The target is a reverse transcriptase domain-containing protein from Pseudomonadota, possibly a single domain of the full protein. Its site combines exposed strand edges, a neighboring helix and a largely hydrophobic surface bordered by basic residues.

Target sequence: MTLDGLEAAVDASVTPMARTRRKCKVNVNRYADDFVVTGVSRDILENNVLPAIKQFMAVRGLELSKEKTRITHIDEGFDFLGQNVRKHGGKLLIKPAAKSEKALLEKVRGIVKKNWTATQTNLILQLNPVIRGWGMYHRHVVSKSRFTSIDAQVWRLLWRWALRRHPSKGTAWVRQKYFHTEGNRTWVFAAQTKVNGLTQRLRLFRTATIPIVRHVKIRGKANPFDPAWMSYFARRRTATVSD

The starting design is a 67-residue minibinder: DEEPEYVLTFDSDDTELAFFDAFENFFIALDGDGDFDSGFSSKKREEVERFFRNFIDILDYLIDFLQ

Folding the sequences together gives this model.
Amino acid sequence: MTLDGLEAAVDASVTPMARTRRKCKVNVNRYADDFVVTGVSRDILENNVLPAIKQFMAVRGLELSKEKTRITHIDEGFDFLGQNVRKHGGKLLIKPAAKSEKALLEKVRGIVKKNWTATQTNLILQLNPVIRGWGMYHRHVVSKSRFTSIDAQVWRLLWRWALRRHPSKGTAWVRQKYFHTEGNRTWVFAAQTKVNGLTQRLRLFRTATIPIVRHVKIRGKANPFDPAWMSYFARRRTATVSD
Amino acid sequence: DEEPEYVLTFDSDDTELAFFDAFENFFIALDGDGDFDSGFSSKKREEVERFFRNFIDILDYLIDFLQ
């Protein structure tokens, strides 16, 4: 809301170079108060665009945080909206940002620590929405190995939780109490519970079970700035479209 | 012309942390029962996902077109 007009201010910062506009192309992408400006050089972004953004925000009583504002080369990569985007070999590689994975694991750790005396059912009910929500948000950018890594780290926390509850029992007893074998899978963290009066097995959600829908490169002639291509790009923005 | 090689990013905690924290709370309610109408949380997540995919499409175009 408060950054309406940012795009025009950025465009104006490079307008004095009209006859070289192609050499000074910038593109602004904004979601809420977060934004990315692409440019052909650090100089244009640092000396033209950034001052214009600072002035735009200052007029509105806002200050641009130095800690959260970065100019990076696209080969180095950047974080935006919980994802990391990097160019490698002419292609965009996209993955969950490291801080997003860290935030998930810190949240899970906090839940586990606050619930060391809770039933297994209550713990799973608190964990599953967090883990599933994160996994569903990142399914378009994550590799299978990232999901597997997250699931393994969550399992480590739950193993420690289970052991802490039973200091006088052997590890085999603790494993048998909280973990089950289901087909080829061992160590399934699960509890019996009642849902609407029916006994059901409530399992810890594993992100590895989420089907991954990777970014499909746009068609070679597609142009997101050309109205003739508008429906093509609109279809790509839905969760159910594959191209 | 040259492809865009540099990116100026402002990536605040406001949108991402609010999304993560607030939607975690809403996702907790949704995951417990598929009947709960939390359209705001689900809609917000889908909105961010659509925006991000559109952003990547634009970036894809820019690095291919301006080579």

Binder residues 5 to 10 form a strand that pairs with target segments F35 to G39 and R70 to I74, and two binder helices cover the adjoining surface. Every structure and binding outcome here is computed, not measured.

## Variant 1: positions 6, 7 and 49

The substitutions are Y to F at position 6, V to A at 7 and E to R at 49. Predicted binding is about the same, so the starting design stays. Although the pose shifts, both strand positions keep their backbone hydrogen bonds, and binder F6 still lies against target S41, R42 and H73, suggesting the hydroxyl is dispensable. Binder A7 loses target V36, and binder R49 leaves target H140.

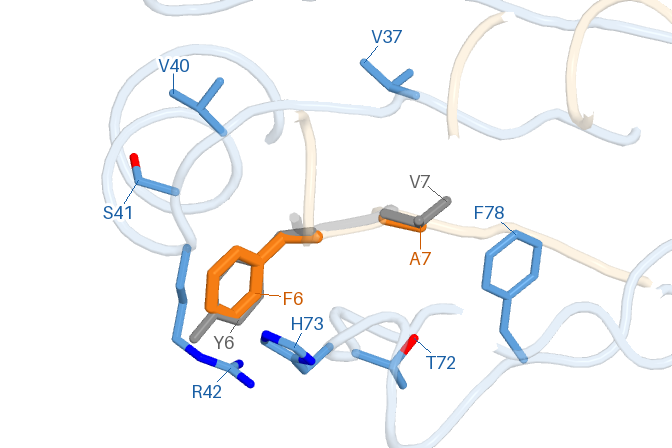
Y to F at 6 and V to A at 7 near target R42, H73 and F78, with old side chains gray, new ones orange and target residues blue. The close-ups each come from a single predicted structure, whose polar contacts are dashed; the text follows the consensus of the predictions, so the two can differ.

## Variant 2: positions 9, 14 and 27

T to V at position 9, D to L at 14 and F to Y at 27 give a better predicted binder, and all three carry forward. Binder V9 replaces a hydroxyl with a methyl, adding target F78 to its contact with V36. On the first helix, binder Y27 extends from target P129 and G133 to R132 and M136. Either could help, while position 14 makes no steady contact before or after.

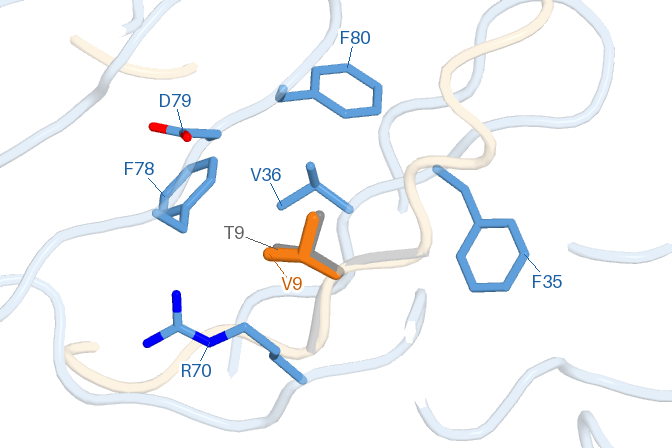
T to V at 9 beside target V36, R70 and F78.

## Variant 3: positions 49, 55 and 56

Leucine enters three times: E to L at position 49, F to L at 55 and I to L at 56. Predicted binding hardly changes, and none is kept. Binder position 49 gives up a salt bridge to target R139. Binder L55 trades target F80 for Y31, L81 and Y137, while binder L56 trades target H215 for Y137, H140 and R237. The second helix seems able to settle in several comparable ways.

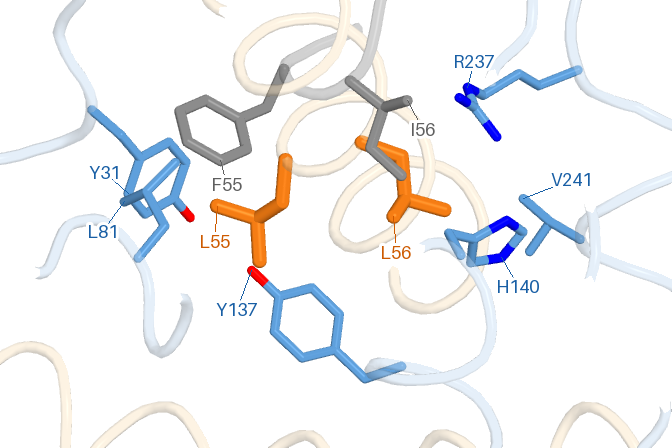
I to L at 56 and F to L at 55 near target L81, Y137 and H140, with the old binder overlaid on the new pose.

## Variant 4: positions 7 and 65

With V to A at position 7 and F to Q at 65, predicted binding is stronger, making this the best design so far. Binder A7 sheds side-chain contacts but retains target F78 and the backbone bond to target T72. Binder F65 has no steady partner, whereas Q65 touches target N27 and hydrogen-bonds to N29 and T38. The amide plausibly suits this polar patch, though it is not tested alone.

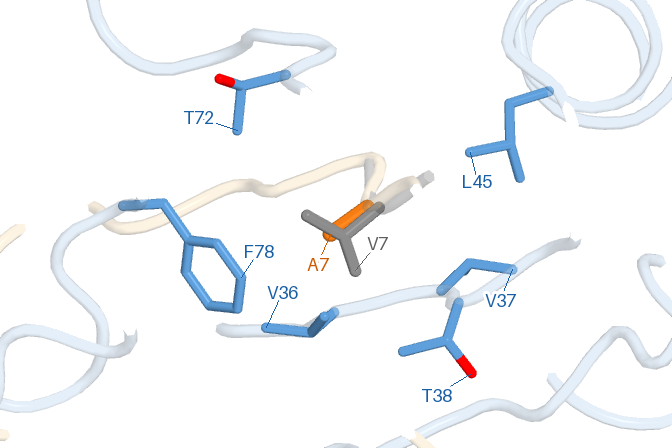
V to A at 7 among target V36, T38, T72 and F78.

## Variant 5: positions 30, 53 and 55

This variant combines L to P at position 30, R to Y at 53 and F to D at 55. It underperforms in silico and is dropped. Binder D55 hydrogen-bonds to target H140 but loses the phenyl ring's packing on target L81 and Q83. Binder Y53 gains contact with target R237 and V241. A charge on a hydrophobic surface may be costly, as may proline within the first helix.

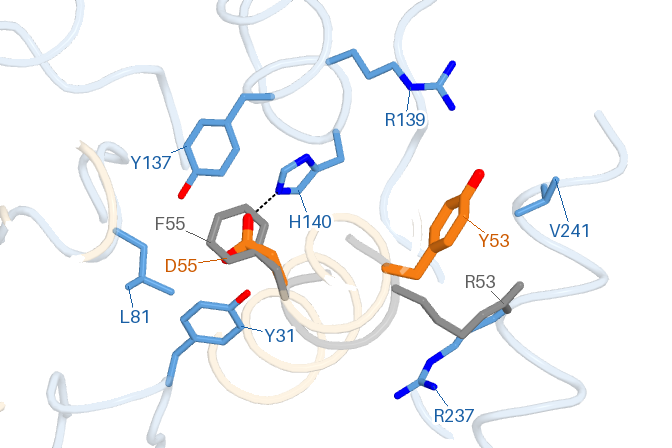
F to D at 55 and R to Y at 53 near target L81, H140 and R237.

## Variant 6: positions 19 and 27

F to Y at position 19 and Y to L at 27 yield a poorer predicted binder, so neither stays. Binder Y19 keeps target Y31 but loses Y137. Binder L27 reaches only target R132, where tyrosine also covers P129, G133 and M136. A broad ring probably fits the flat patch around this glycine better than a branched chain does.

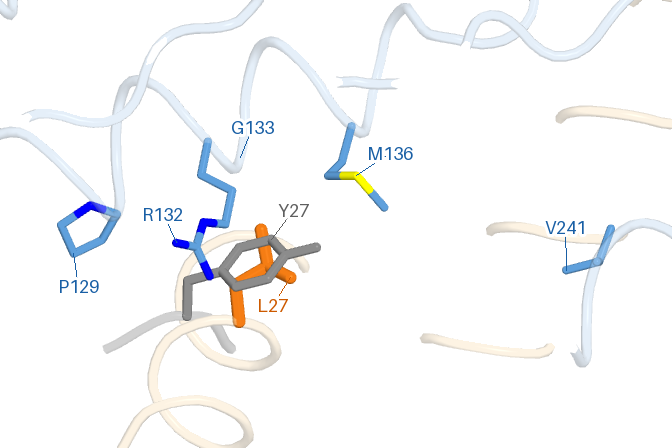
Y to L at 27 facing target P129, R132, G133 and M136.

## Variant 7: position 61

The lone substitution, Y to N at position 61, is computed to be favorable and joins the best design so far. Binder Y61 hydrogen-bonds to target N27 and lies against N29, I218 and N223 to F225. Asparagine exchanges all this for a hydrogen bond to target R219, while binder R45 and E49 come to touch target F225. Removing bulk may let the second helix seat better, although the contacts alone do not explain the gain.

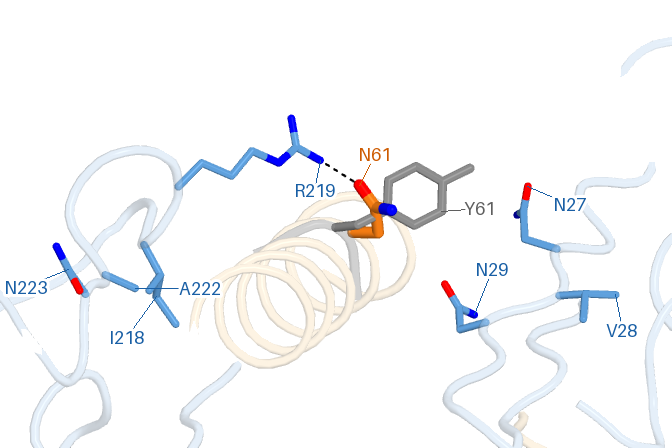
Y to N at 61 near target N27, I218 and R219.

## Variant 8: positions 13, 55 and 60

D to G at position 13, F to L at 55 and D to E at 60 leave predicted binding essentially level and are not adopted. Binder positions 13 and 60 lose salt bridges to target K99 and R219, respectively, so neither pairing appears essential. Binder L55 holds target L81 and Y137, again suggesting that leucine can stand in for the ring.

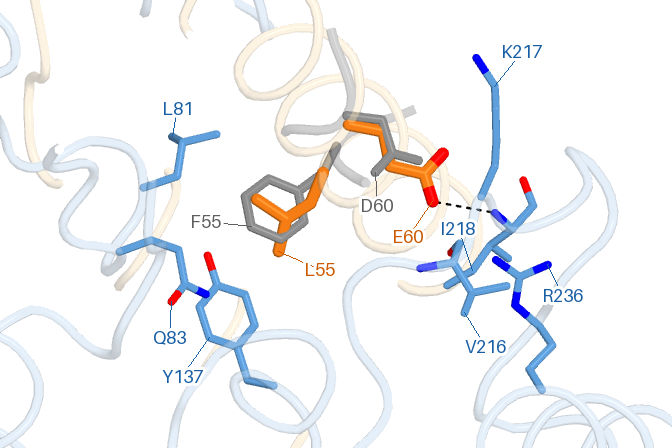
D to E at 60 and F to L at 55 near target L81, Y137 and K217.

## Variant 9: positions 26 and 66

After F to L at position 26 and L to V at 66, predicted binding is weaker, and both are discarded. Binder position 26 loses its contact with target F225. Binder V66 keeps target I74, L92 and the backbone bond to K87, but no longer reaches target T38 or F78. Both side chains shrink, so lost hydrophobic packing is a likely cause.

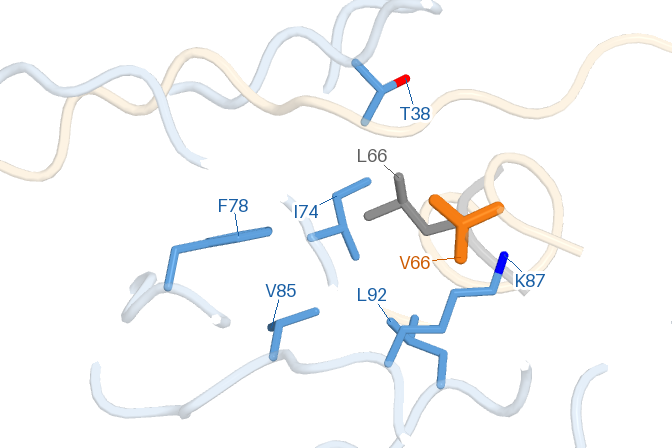
L to V at 66 among target T38, I74, F78 and L92.

## Variant 10: position 58

I to V at position 58 makes no clear difference to predicted binding, so isoleucine stays. Binder V58, shorter by a carbon, keeps target Y31 and lets go of F80. That extra reach apparently adds little.

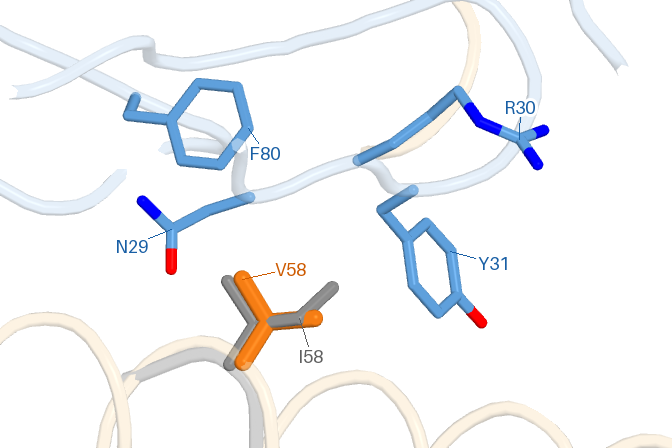
I to V at 58 beside target Y31 and F80.

## Variant 11: positions 5 and 45

The variant with E to D at position 5 and R to I at 45 performs comparably in silico and is set aside. Binder D5 loses a hydrogen bond to target H73 but preserves backbone pairing with G39 and I74. Binder position 45 moves from target F225 to Y232, F233 and R236, with no evident net benefit.

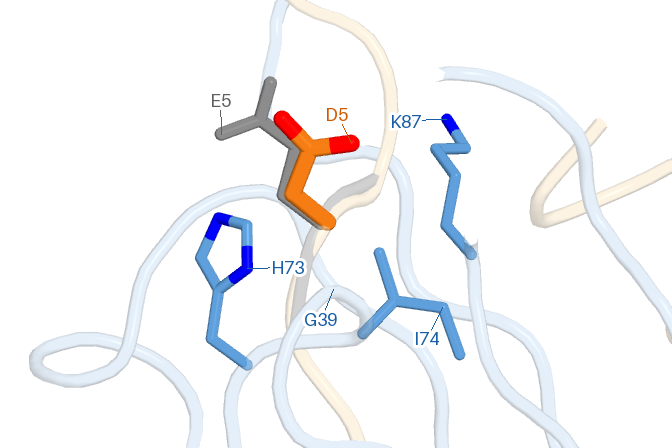
E to D at 5 near target G39, H73 and I74.

## Variant 12: positions 7 and 65

With A to H at position 7 and Q to K at 65, the design is expected to be a much weaker binder, and neither is retained. Binder H7 adds contacts with target V36, T38 and I74, but may crowd a spot that accepts alanine or valine. Binder K65 hydrogen-bonds to target N27 in place of N29 and T38, and binder L59 and L62 lose packing. Either substitution could be responsible.

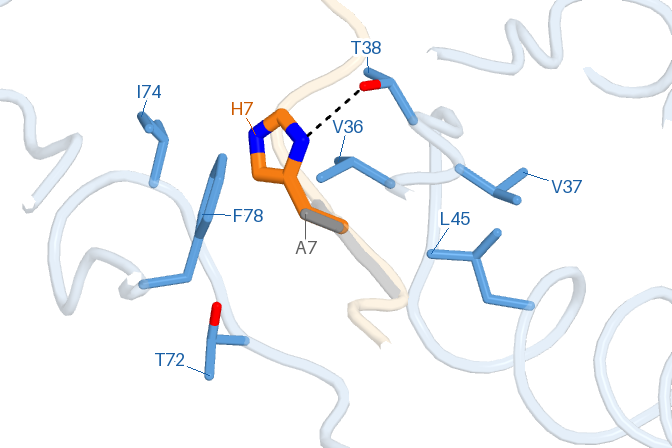
A to H at 7 among target V36, T38, I74 and F78.

## Variant 13: positions 11, 16 and 60

Together, D to E at position 11, E to N at 16 and D to G at 60 are computed to be unfavorable and go no further. Binder E11 keeps its contacts and adds a salt bridge to target K99. Binder N16 loses packing on target L81 and G82 and the hydrogen bond to S100, perhaps because it is too short. Binder G60 forfeits side-chain contacts with target K217 and R219 and may loosen the helix.

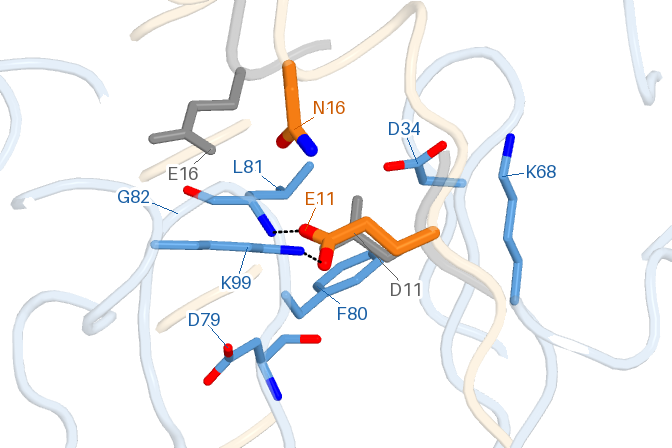
D to E at 11 and E to N at 16 near target D34, L81 and K99.

## Variant 14: positions 10, 16 and 49

Here the substitutions are F to Y at position 10, E to G at 16 and E to D at 49. Predicted binding is weaker, and the best design so far stands. Binder Y10 exchanges target D33 for S65, bringing a hydroxyl near hydrophobic F35 and L64. Binder D49 loses target P224 and F225. Binder G16 only grazes target L81 and G82 and drops the S100 bond, echoing variant 13, though neither variant isolates this position.

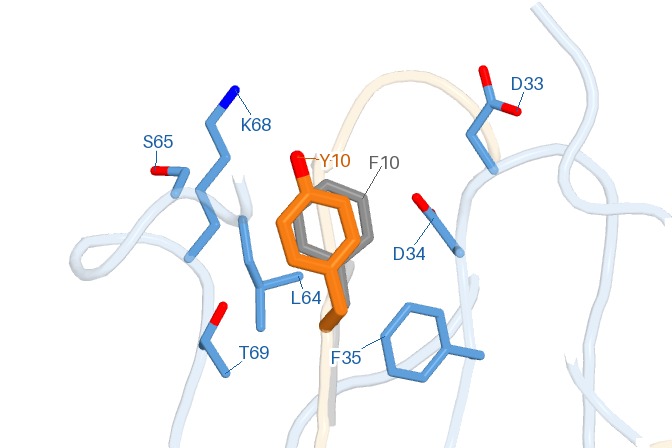
F to Y at 10 beside target F35, L64, S65 and K68.

## Variant 15: position 18

Predicted binding after A to Y at position 18 is much as before, and alanine remains. Neither side chain touches the target steadily, so the ring presumably has nothing to contribute.

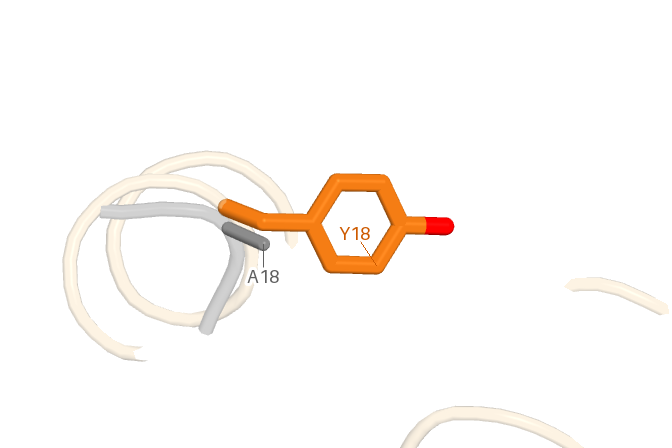
A to Y at 18, with no target residue close enough to draw.

## Variant 16: positions 6 and 9

Y to Q at position 6 and V to R at 9 make a far poorer predicted binder, which is abandoned. No reliable pose emerges, so new contacts cannot be assigned. In the best design so far, binder Y6 rests on target S41, R42 and H73, and binder V9 on target V36 and F78. Losing the ring or forcing a long, charged chain into that hydrophobic spot could disrupt strand pairing.

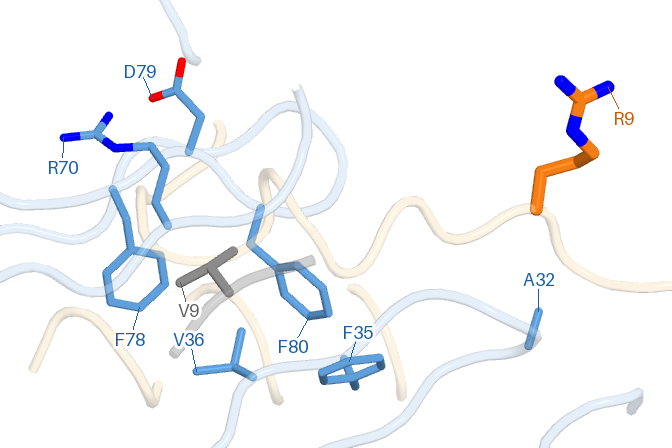
V to R at 9 near target V36 and F78, with the variant overlaid on the earlier design's pose.

## Variant 17: positions 3 and 52

The pair E to K at position 3 and F to D at 52 outperforms the best design so far in silico and replaces it. Binder K3 loses a salt bridge to target K25 and only brushes V40. Binder D52 gives up target A222 and P224 but forms a salt bridge to R139 and a hydrogen bond to H140. Matching this basic patch is the likelier explanation, though the substitutions are not separated.

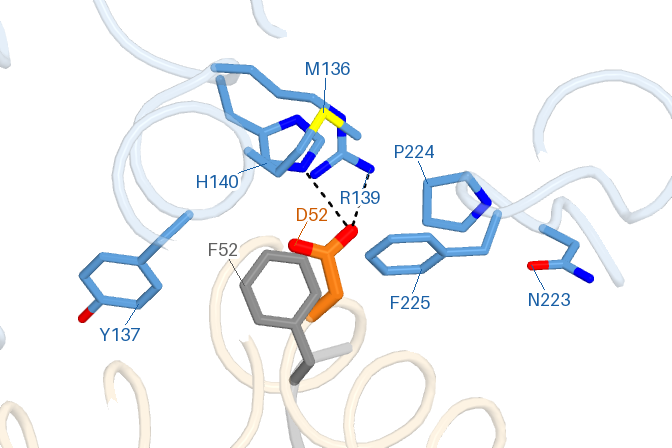
F to D at 52 beside target R139, H140 and P224.

## Variant 18: position 5

E to K at position 5 leaves predicted binding about even and is not kept. Despite the reversed charge, binder K5 retains backbone bonds to target G39 and I74 and contact with H73. As in variant 11, the backbone seems to matter more here than the side chain.

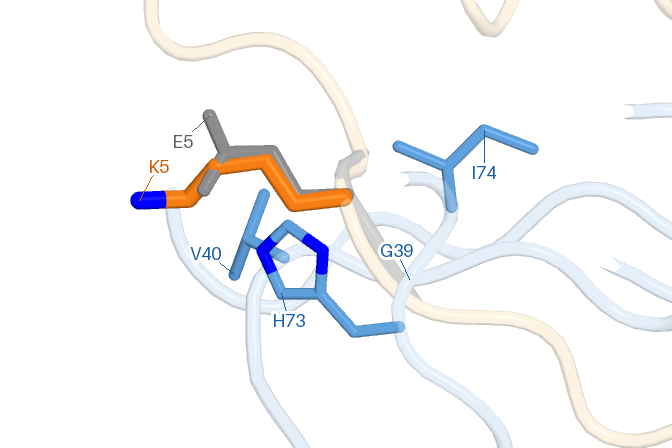
E to K at 5 near target G39, H73 and I74.

## The final design

Variant 17 is the best overall: DEKPEYALVFDSDLTELAFFDAFENFYIALDGDGDFDSGFSSKKREEVERFDRNFIDILDNLIDQLQ

It carries K3, A7, V9, L14, Y27, D52, N61 and Q65. Its interface is modelled with confidence, and its predicted binding is far stronger than the starting design's.

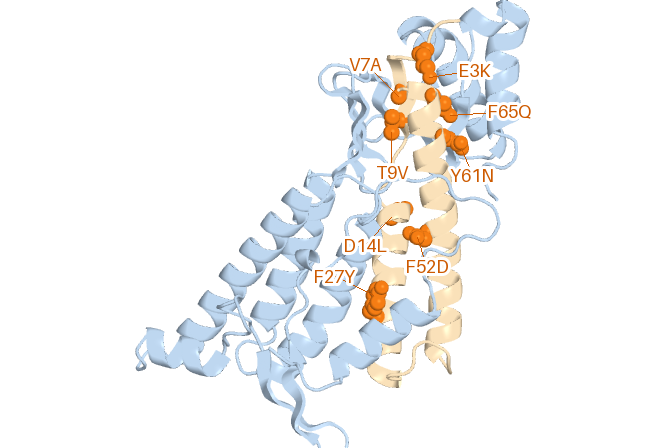
The final complex, with the target pale blue, the binder pale orange and side chains that differ from the start as orange spheres.

## What the predictions favor

The predictions favor a strand at binder positions 5 to 10, paired through its backbone with both target edges. It works with an aromatic residue at 6, a small one at 7, valine at 9 against target V36 and F78, and hydrophobic L8 and F10. Position 5 tolerates either charge.

On the binder's first helix, they favor glutamate at 16 near target S100, phenylalanine at 19 and tyrosine at 27 over target P129 to M136. On the second, they favor aspartate at 52 by target R139 and H140, hydrophobic residues at 55 and 58, asparagine over tyrosine at 61, glutamine at 65 for target N29 and T38, and leucine at 66 reaching target F78.

They argue against bulky polar or charged side chains at binder positions 7 and 9, losing the rings at 6 and 27, an acid at 55, shortening 16 or 66, and proline or glycine within the helices. Most of these preferences are inferred from grouped substitutions, and only the gain at position 61 is isolated.